The target was the nicotinate dehydrogenase small FeS subunit from Spirochaetota.

Target sequence: MNIEFFLNGNLQRIAITSVQRAFDVLVDQCGIKSLSEICPDSECSNCLILYDGRLVQSYILPAFLLRERHIETIENFTKSKEYGILSAEFDKEGLLSCAYCNNSLMLVAIHLIQRSLSPSWHEISDILASLHCSHIDPRAFADALSKVIQQLPIARKTP

Starting nanobody, numbered sequentially along the chain: QVQLQESGGGLVQAGGSLRLSCTASGRTFSILTMGWFRQAPGKDREFVAAINLSVGNTDNAGSVKGRFTISRDNAKNTVYLQMNSLKPEDTAVYYCAAHPGSYLLFVFDFAYWGQGTQVTVSS

This is the structural model for those sequences.
């Protein structure tokens, strides 16, 4: 079965099987390296992507649901100065202590900022609770995110 | 390749309303985000509003919050900007923009741009 989808702004045309998950396609056929880093213990198996702007675990998403969708992985963001600000602040606050969770945690932060310049405590708590990772301090995350938002360029204008 | 065509601009009295439309054509399946920007004479282009075409969530600049509403009609490949309680300072050329991905972290590097439509608000 052949499908088309957009991955980090680029059109992909991929042959898939009925048993594949989005994770399998993105790692094995598209070469997405950030998703191939899976926590050795099952407690940190977060392989998040943005699926038309929504956070989804790529390991549970059937590959055929990629069809005609816009998929974004952390690689889409890592070259931006805004990512550098976010990464530096999260590292400073000790939030990037688990190599297996870091990319998913960064994608959560990106998702929240893209939805709101002032994410509520409720929104932050709910998303972090869904991650099945015991390494995340929700208070530290919220504080770091607030500091990042203050540092981001305010101007919503073309260059 | 996507082409964007704005319409609905014009002259309106302060306190009045206008609705702008932007219709996308070509490879419209490729776009996820559409939005509006504006540029007043002698000023930088500024963000007005954006919408995710799949999920429907929106974002507005603070200066227009509560007055302007972005909406979509996916069947017509069209987004709308409903502008209410217009002020003379809303006078600008309004540009439609489209992007194949999520709304990036406050850096609006949209891939596609319309040619703009003039909105003039008289006092």
């Amino acid at each position: 079965m052949n499908i088309e989808f957009f991955l980090n702004g680029n059109l992909q045309r991929i042959a898939i099987t009925s048993v594949q998950r989005a994770f399998d396609v993105l790692v094995d056929q598209c070469g997405i390296k950030s998703l191939s880093e899976i926590c050795p213990d099952s407690e940190c198996s977060n392989c998040l992507i943005l699926y038309d702007g929504r956070l989804v675990q790529s390991y549970i998403l059937p590959a055929f649901l990629l069809r005609e969708r816009h998929i974004e992985t952390i690689e889409n963001f890592t070259k931006s100065k805004e990512y550098g600000i976010l990464s530096a602040e999260f590292d400073k606050e000790g939030l990037l202590s688990c190599a297996y969770c870091n990319n998913s945690l960064m994608l959560v932060a990106i998702h929240l900022i893209q939805r709101s310049l002032s994410p509520s405590w409720h929104e932050i708590s709910d998303i972090l609770a869904s991650l099945h990772c015991s390494h995340i301090d929700p208070r530290a995350f919220a504080d770091a995110l607030s500091k990042v938002i203050q540092q981001l360029p305010i101007a919503r204008k073309t260059p | 390749q996507v082409q964007l065509q704005e319409s609905g601009g014009g002259l309106v009295q302060a306190g009045g309303s206008l609705r702008l439309s932007c219709t996308a054509s070509g490879r419209t399946f490729s776009i996820l985000t559409m939005g509006w920007f504006r540029q007043a004479p002698g000023k930088d282009r500024e963000f007005v509003a954006a919408i995710n075409l799949s999920v429907g969530n929106t974002d507005n600049a603070g200066s227009v919050k509560g007055r302007f509403t972005i909406s979509r009609d996916n069947a017509k490949n069209t987004v709308y900007l409903q502008m209410n309680s217009l002020k003379p300072e809303d006078t600008a050329v309004y540009y439609c923009a489209a992007h194949p991905g999520s709304y990036l972290l406050f850096v609006f590097d949209f891939a596609y741009w319309g040619q703009g439509t003039q909105v003039t608000v008289s006092s």

None of these binders was made or assayed, and all structures and effects on binding are computed predictions.

The first candidate carried N52->K in CDR2 and was a far poorer predicted binder than the starting nanobody. The asparagine had hydrogen-bonded to the backbone of D52 in a target loop, whereas with lysine the binder could not be placed reliably. Although lysine complements aspartate in charge, its long side chain probably could not reproduce a close backbone contact. The parent sequence stayed unchanged.

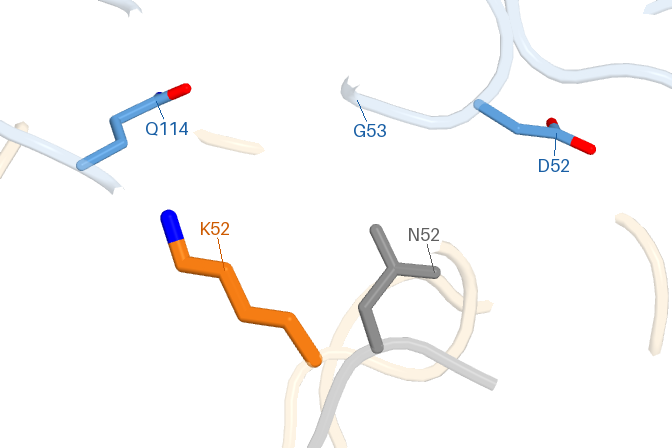
N52->K near target D52, G53 and Q114, with the old side chain in gray, the new one in orange and target residues in blue. In every panel, a dashed line is a polar contact in that particular model; the text counts only contacts that most of the models share.

With F29->L in CDR1, predicted affinity rose. Phenylalanine had rested against target F6 and E68. Leucine gave up that packing but kept the backbone hydrogen bond to target H70, and binder F106 lost contact with target L152. These losses do not explain the gain, though they suggest that an aromatic ring was unnecessary at position 29. This candidate became the parent sequence.

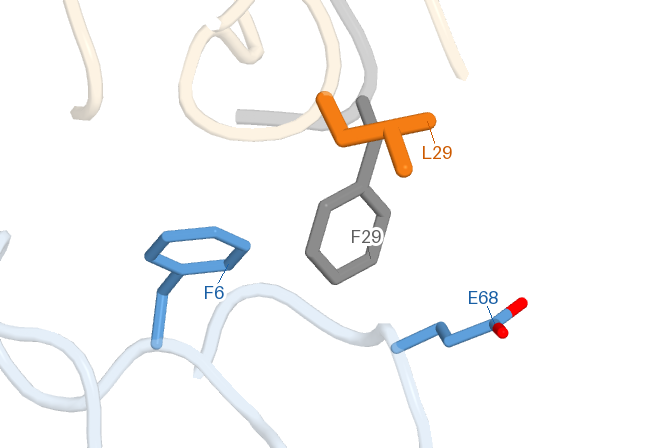
F29->L beside target F6 and E68.

The next candidate combined D59->Q in CDR2 with Y103->N and L104->I in CDR3, and the modelled interface improved. In the parent, D59 had no stable partner, Y103 lay against target Q114 and L104 against target R156. The binder now shifted, and Q59 hydrogen-bonded to the backbone of target I113 and Q114. N103 packed against target F77 and bonded through its backbone to Q114, which I104 only grazed. Binder F47 and L105 also reached target I154.

A glutamine amide can donate hydrogen bonds to backbone carbonyls, which a charged aspartate cannot, and this may have suited that end of the target helix. The individual contributions were not separated, and all three mutations were carried forward.

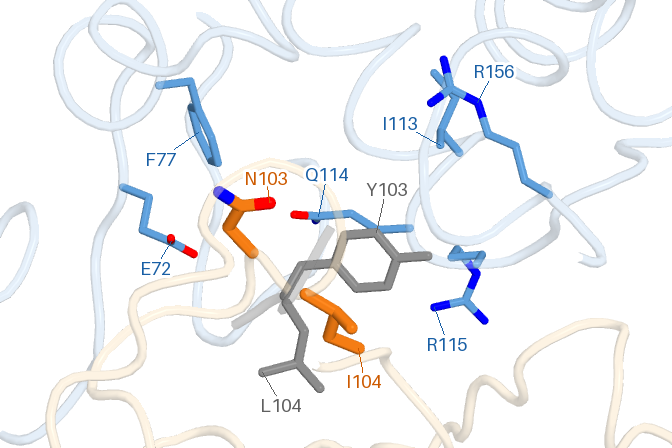
Y103->N and L104->I among target E72, F77, I113, Q114, R115 and R156.

Together, L29->F, Q59->D and the CDR3 mutation G101->T were strongly disfavored by the calculation. F29 regained packing with target F6, and T101 pressed against target E72, which glycine had hardly reached. However, D59 lost the hydrogen bonds to the backbone of target I113 and Q114. The binder moved, with L105 meeting target R156 and both F47 and L105 leaving target I154. The result was consistent with a useful amide at 59, although any of the mutations could have contributed. None was kept.

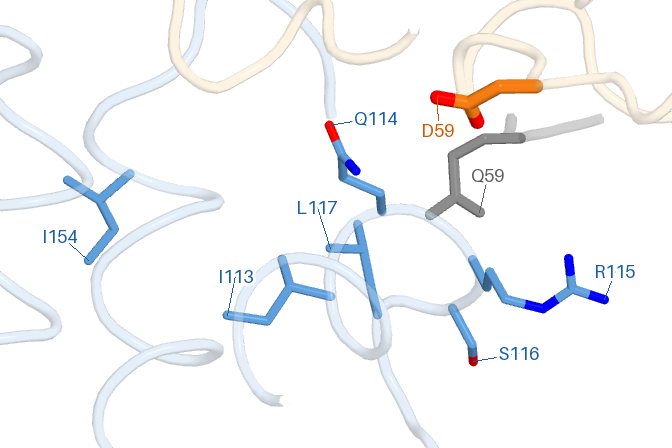
Q59->D near target I113, Q114, R115, S116, L117 and I154.

The CDR2 mutation N57->D was expected to help. Asparagine had only brushed target R115, whereas aspartate formed a salt bridge with R54 on a target strand. A negative charge near these arginines plausibly outweighed the hydrogen bonds lost elsewhere, from binder S30 to target H70 and from binder Q59 to target I113. D57 joined the parent sequence.

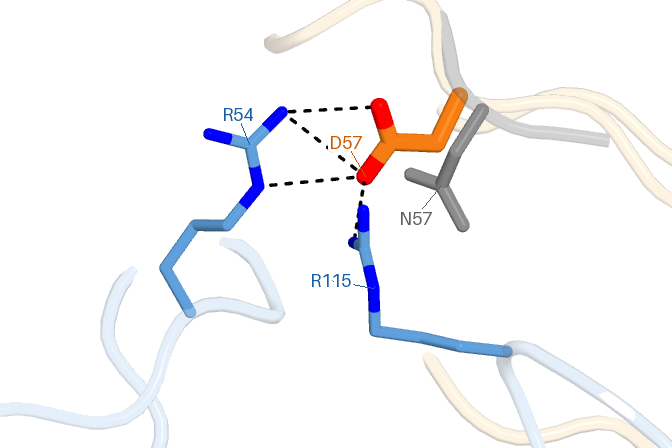
N57->D with target R54 and R115.

Predicted affinity fell with S54->Y, also in CDR2. Serine had both packed against target D52 and hydrogen-bonded to it. Tyrosine touched D52 and target H70 but made no such bond, suggesting that a short hydroxyl side chain fitted better than a large ring.

The effects extended into CDR3. Binder Q59 and S102 gained hydrogen bonds to target I113 and Q114, respectively, but N103 lost its bond to the backbone of target I110, and both N103 and I104 lost contacts with Q114. Serine was retained.

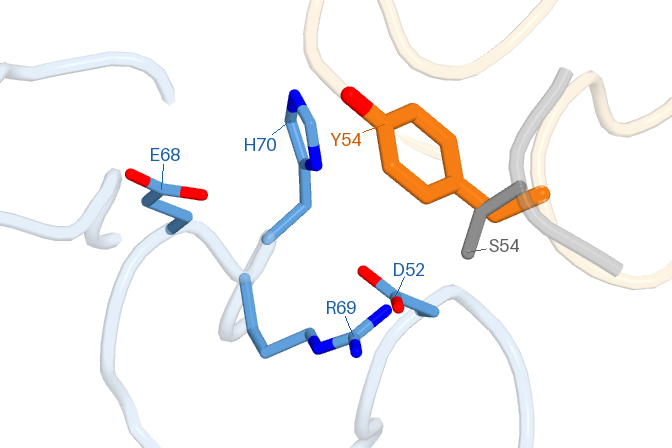
S54->Y beside target D52, E68, R69 and H70.

The candidate bearing I31->T in CDR1 was a poorer predicted binder. Both side chains made only marginal contact with target H70, so the local contacts offered little explanation. Binder N103 lost its hydrogen bond to the backbone of target I110, which might reflect an indirect effect of the smaller, more polar residue on loop positioning. The mutation was dropped.

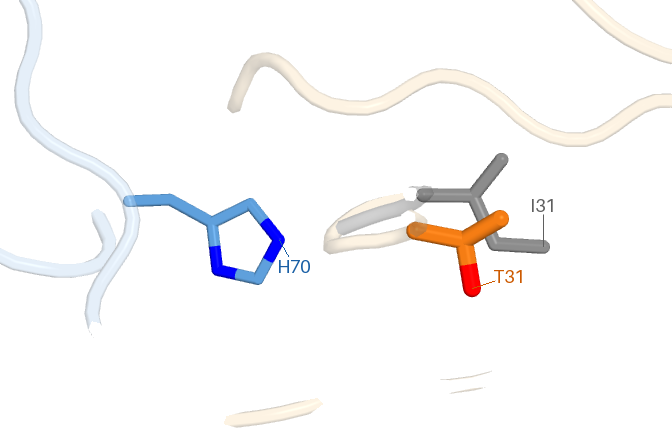
I31->T next to target H70.

A combination of I31->F in CDR1, V55->I in CDR2 and P100->Y in CDR3 was favored by the calculation. F31 remained at the fringe of target H70, while the larger I55 added target G53 to the existing packing against R54. Proline had contacted only target G9. Tyrosine spanned target N8, G9 and N76 and hydrogen-bonded to N76, as its broad ring and polar tip allow.

Further along CDR3, F106 gained a backbone hydrogen bond to target S80, and V107 settled against target N76 and F77. The salt bridge between binder D57 and target R54 disappeared. Broader CDR3 contact may have compensated, but no single mutation could be credited. All three entered the parent sequence.

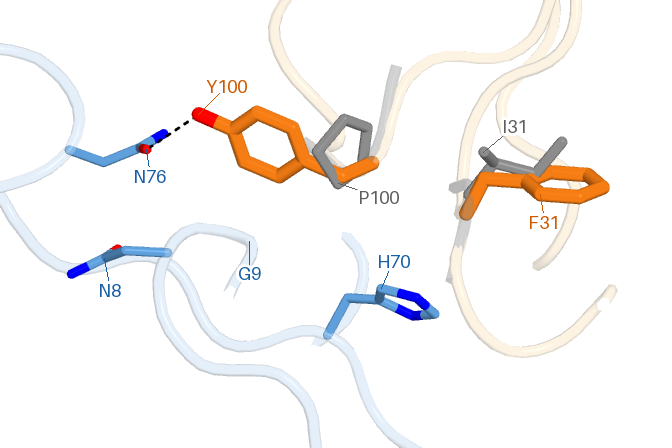
P100->Y and I31->F with target N8, G9, H70 and N76.

When F106->Y was introduced in CDR3, the modelled interface deteriorated sharply. Phenylalanine had occupied a largely hydrophobic site formed by the target's helical residues F77, E82, Y83, L86, I110 and I113, with its backbone bonded to S80. In the shifted complex, tyrosine instead lay against target I113 and L152 and hydrogen-bonded to the I113 backbone.

Binder L105 gained target L117, but binder I55, S102 and N103 lost contacts with target G53, Q114 and F77, respectively. The site probably lacked the room or the polar partner needed to bury an added hydroxyl. The parent kept F106.

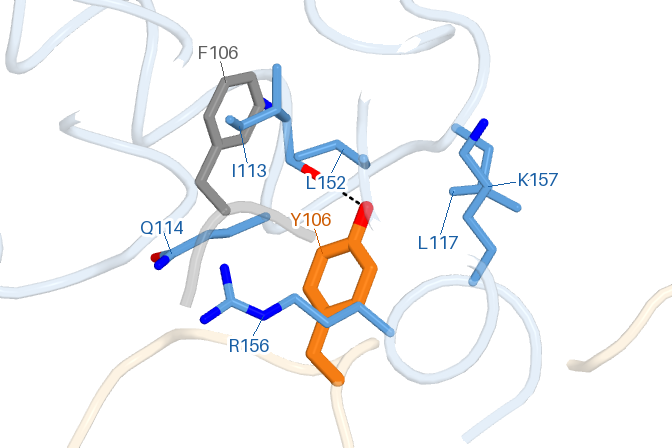
F106->Y, with the old binder laid onto the new pose, near target I113, Q114, L117, L152, R156 and K157.

The CDR1 mutations S30->R and L32->Y, joined by I104->S in CDR3, were expected to hurt considerably. In the parent, S30 packed against target F6, L32 against target D52 and H70, and the I104 backbone bonded to target Q114. No dependable binding arrangement emerged for the candidate. Larger side chains may have crowded the CDR1 contact, or serine may have altered the CDR3 conformation, but the cause remained unresolved and the set was discarded.

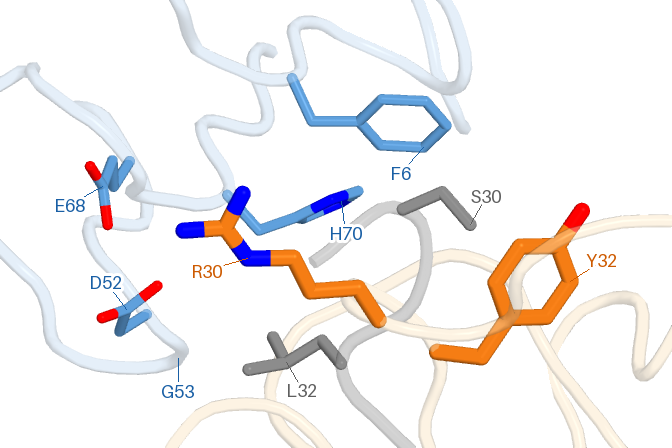
S30->R and L32->Y near target F6, D52, G53, E68 and H70.

Combining L29->F with N103->F and L105->T produced a steep fall in predicted affinity. L29 had contacted target E68 and H70, but F29 held no lasting contact. N103 had packed against target F77 and Q114 and hydrogen-bonded to the I110 backbone, whereas F103, which has no side-chain donor, merely skimmed Q114. T105 exchanged leucine's packing on target I113 and R156 for a faint contact with E82.

As the binder shifted, S30 left target F6, and Y100 lost its packing with target N8 and its bond to N76. Losing both an amide and nonpolar surface from CDR3 may have loosened the whole interface. The parent sequence was retained.

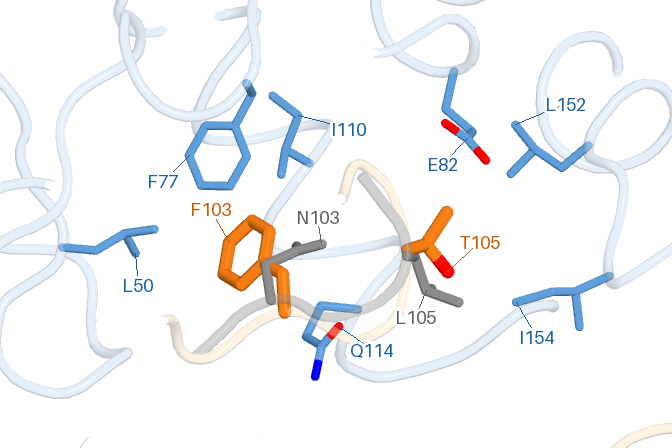
N103->F and L105->T among target L50, F77, E82, I110, Q114, L152 and I154.

The candidate with D57->N, N103->Y and L105->I was also a much poorer predicted binder. Position 57 lost its marginal contact with target R115. Y103 packed against target L50, F77, H111 and Q114 and hydrogen-bonded to H111, replacing asparagine's bond to the I110 backbone. I105 kept target I113, traded R156 for I154 and bonded through its backbone to Q114.

Meanwhile, binder I55, S102 and V107 lost contacts with target G53, Q114 and N76, respectively. Extensive packing by the new ring thus did not ensure a better prediction, perhaps because neighboring residues were displaced. These mutations were not adopted.

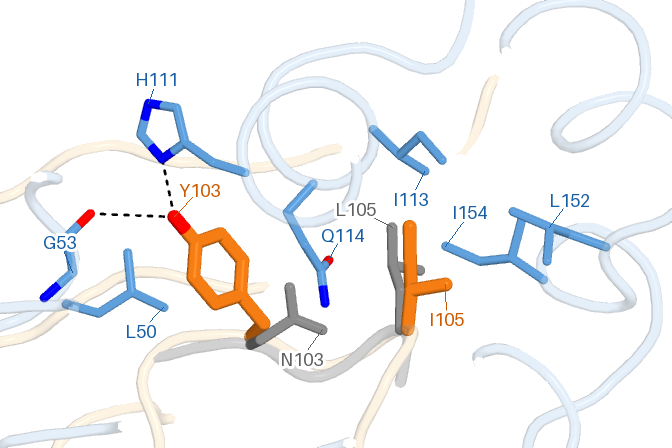
N103->Y and L105->I near target L50, G53, H111, I113, Q114, L152 and I154.

For S54->T, N103->H and F106->S, the modelled interface deteriorated markedly. T54 still packed against target D52 but, like tyrosine earlier, lacked serine's hydrogen bond. H103 stayed against target F77 and Q114 while bonding to E72 instead of I110. S106 left the hydrophobic site vacant and only approached target E82.

Binder L105 gained contact with E82, but V107 left target N76 and F77, and I55 left target G53. Removal of the buried ring was a plausible cause, although this candidate did not isolate it. The parent was unchanged.

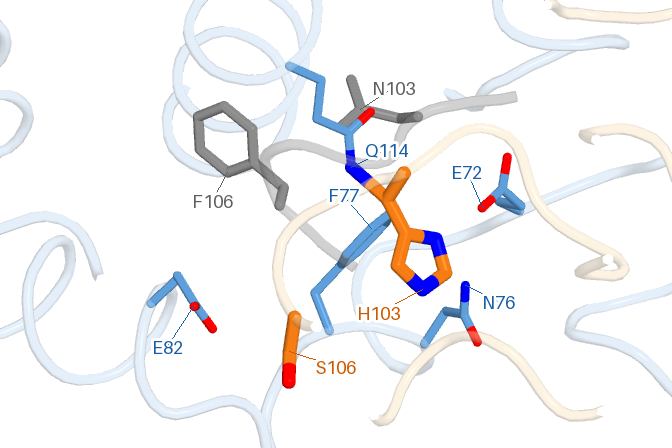
F106->S and N103->H, with the old binder laid onto the new pose, near target E72, N76, F77, E82 and Q114.

The calculation heavily disfavored the combination of F31->Y, I55->Y and I104->S. The parent residues had lightly touched target H70, packed against target G53 and R54, and made a backbone bond to target Q114, respectively. The candidate's position on the target was too uncertain to assign new contacts. Tyrosine may have been too bulky at 55. I104->S had also appeared in an earlier unplaced candidate, but was never examined alone. The set was rejected.

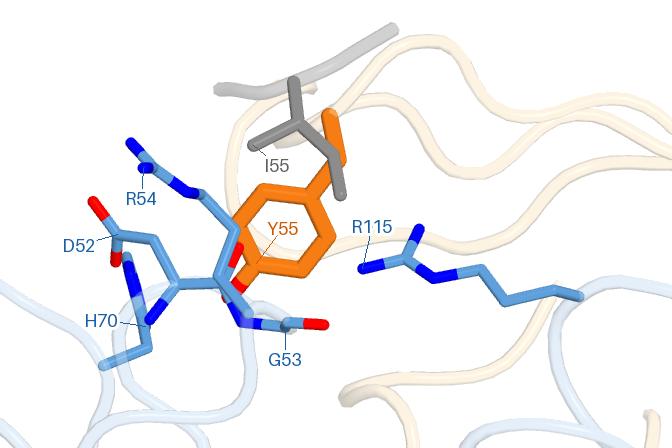
I55->Y near target D52, G53, R54, H70 and R115.

Predicted affinity dropped substantially with I55->V, Y100->N and S102->E, and no reliable complex was obtained. Valine and asparagine offered less surface than the residues that had covered target G53 and R54 and target N8, G9 and N76. S102 had bonded to target E72 through both side chain and backbone, and to Q114 through its backbone. Glutamate there would place a negative charge beside E72, making repulsion a reasonable but untested explanation. Nothing was carried forward.

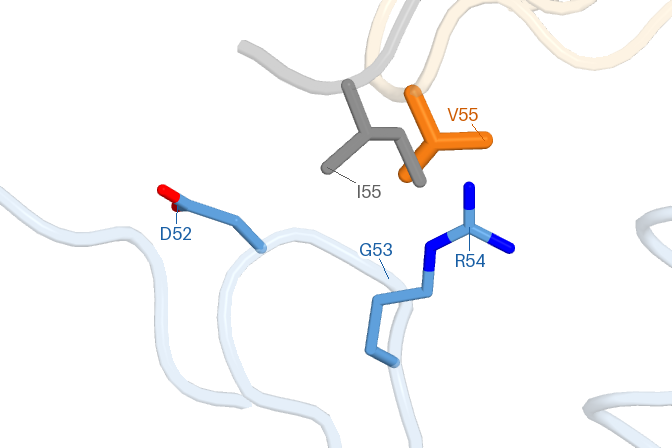
I55->V beside target D52, G53 and R54.

Introducing Q59->H, Y100->N and L105->H gave a far poorer predicted binder. H59 lost glutamine's hydrogen bond to the backbone of target Q114. N100 packed against target G9 and bonded to its backbone but no longer reached N8 or N76. H105 moved from target I113 and R156 to Q114, R115 and L117, bonding to the backbone of Q114 and R115.

In the shifted complex, binder S30 bonded to target H70, S102 exchanged its backbone bond to target Q114 for a side-chain bond, and F106 reached target L117. Binder I55 left target G53, and N103 left target F77. The new polar contacts apparently did not make up for the disrupted packing, and the parent sequence stood.

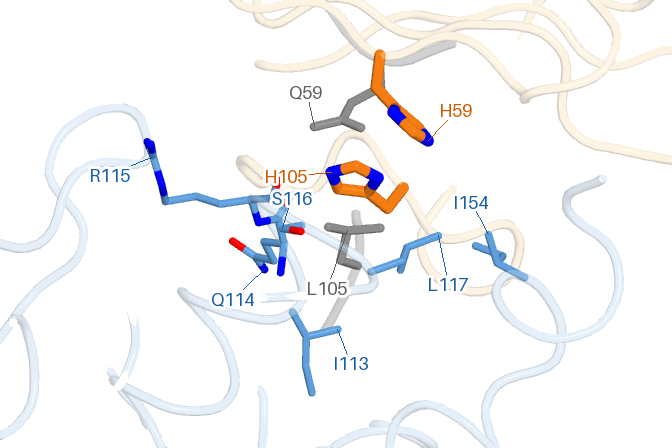
L105->H and Q59->H, with the old binder laid onto the new pose, near target I113, Q114, R115, S116, L117 and I154.

The best design carried F29->L, I31->F, V55->I, N57->D, D59->Q, P100->Y, Y103->N and L104->I. It was a far better predicted binder than the starting nanobody, and its interface was modelled with confidence.

Final sequence: QVQLQESGGGLVQAGGSLRLSCTASGRTLSFLTMGWFRQAPGKDREFVAAINLSIGDTQNAGSVKGRFTISRDNAKNTVYLQMNSLKPEDTAVYYCAAHYGSNILFVFDFAYWGQGTQVTVSS

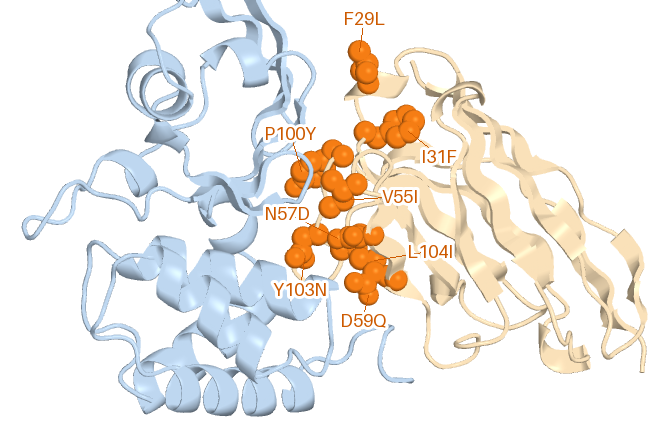
The whole final complex, with the target in pale blue, the binder in pale orange and side chains that differ from the start as orange spheres.

Against this target, the predictions favored a CDR3 that placed phenylalanine at 106 in the hydrophobic site around target F77, Y83, L86, I110 and I113, flanked by nonpolar L105 and V107. They also favored a set of polar contacts: binder S102 with target E72, and binder Q59, S102, N103 and I104 with the target helix bearing I110 and Q114. A broad, hydroxyl-tipped Y100 covered target N8, G9 and N76. Apart from F106, support for these residues came from modelled contacts and combined mutations.

Around target D52 to R54, the predictions favored compact hydrogen-bonding side chains at binder 52 and 54, with aliphatic packing from L32 and I55. Leucine was preferred to phenylalanine at 29 and aspartate to asparagine at 57, although the D57 salt bridge did not persist. The clearest changes to avoid were lysine at 52 and tyrosine at 106, followed by tyrosine at 54 and threonine at 31. With less certainty, the calculations argued against an acid at 102, aromatic residues at 103, serine at 104 and polar replacements at 105.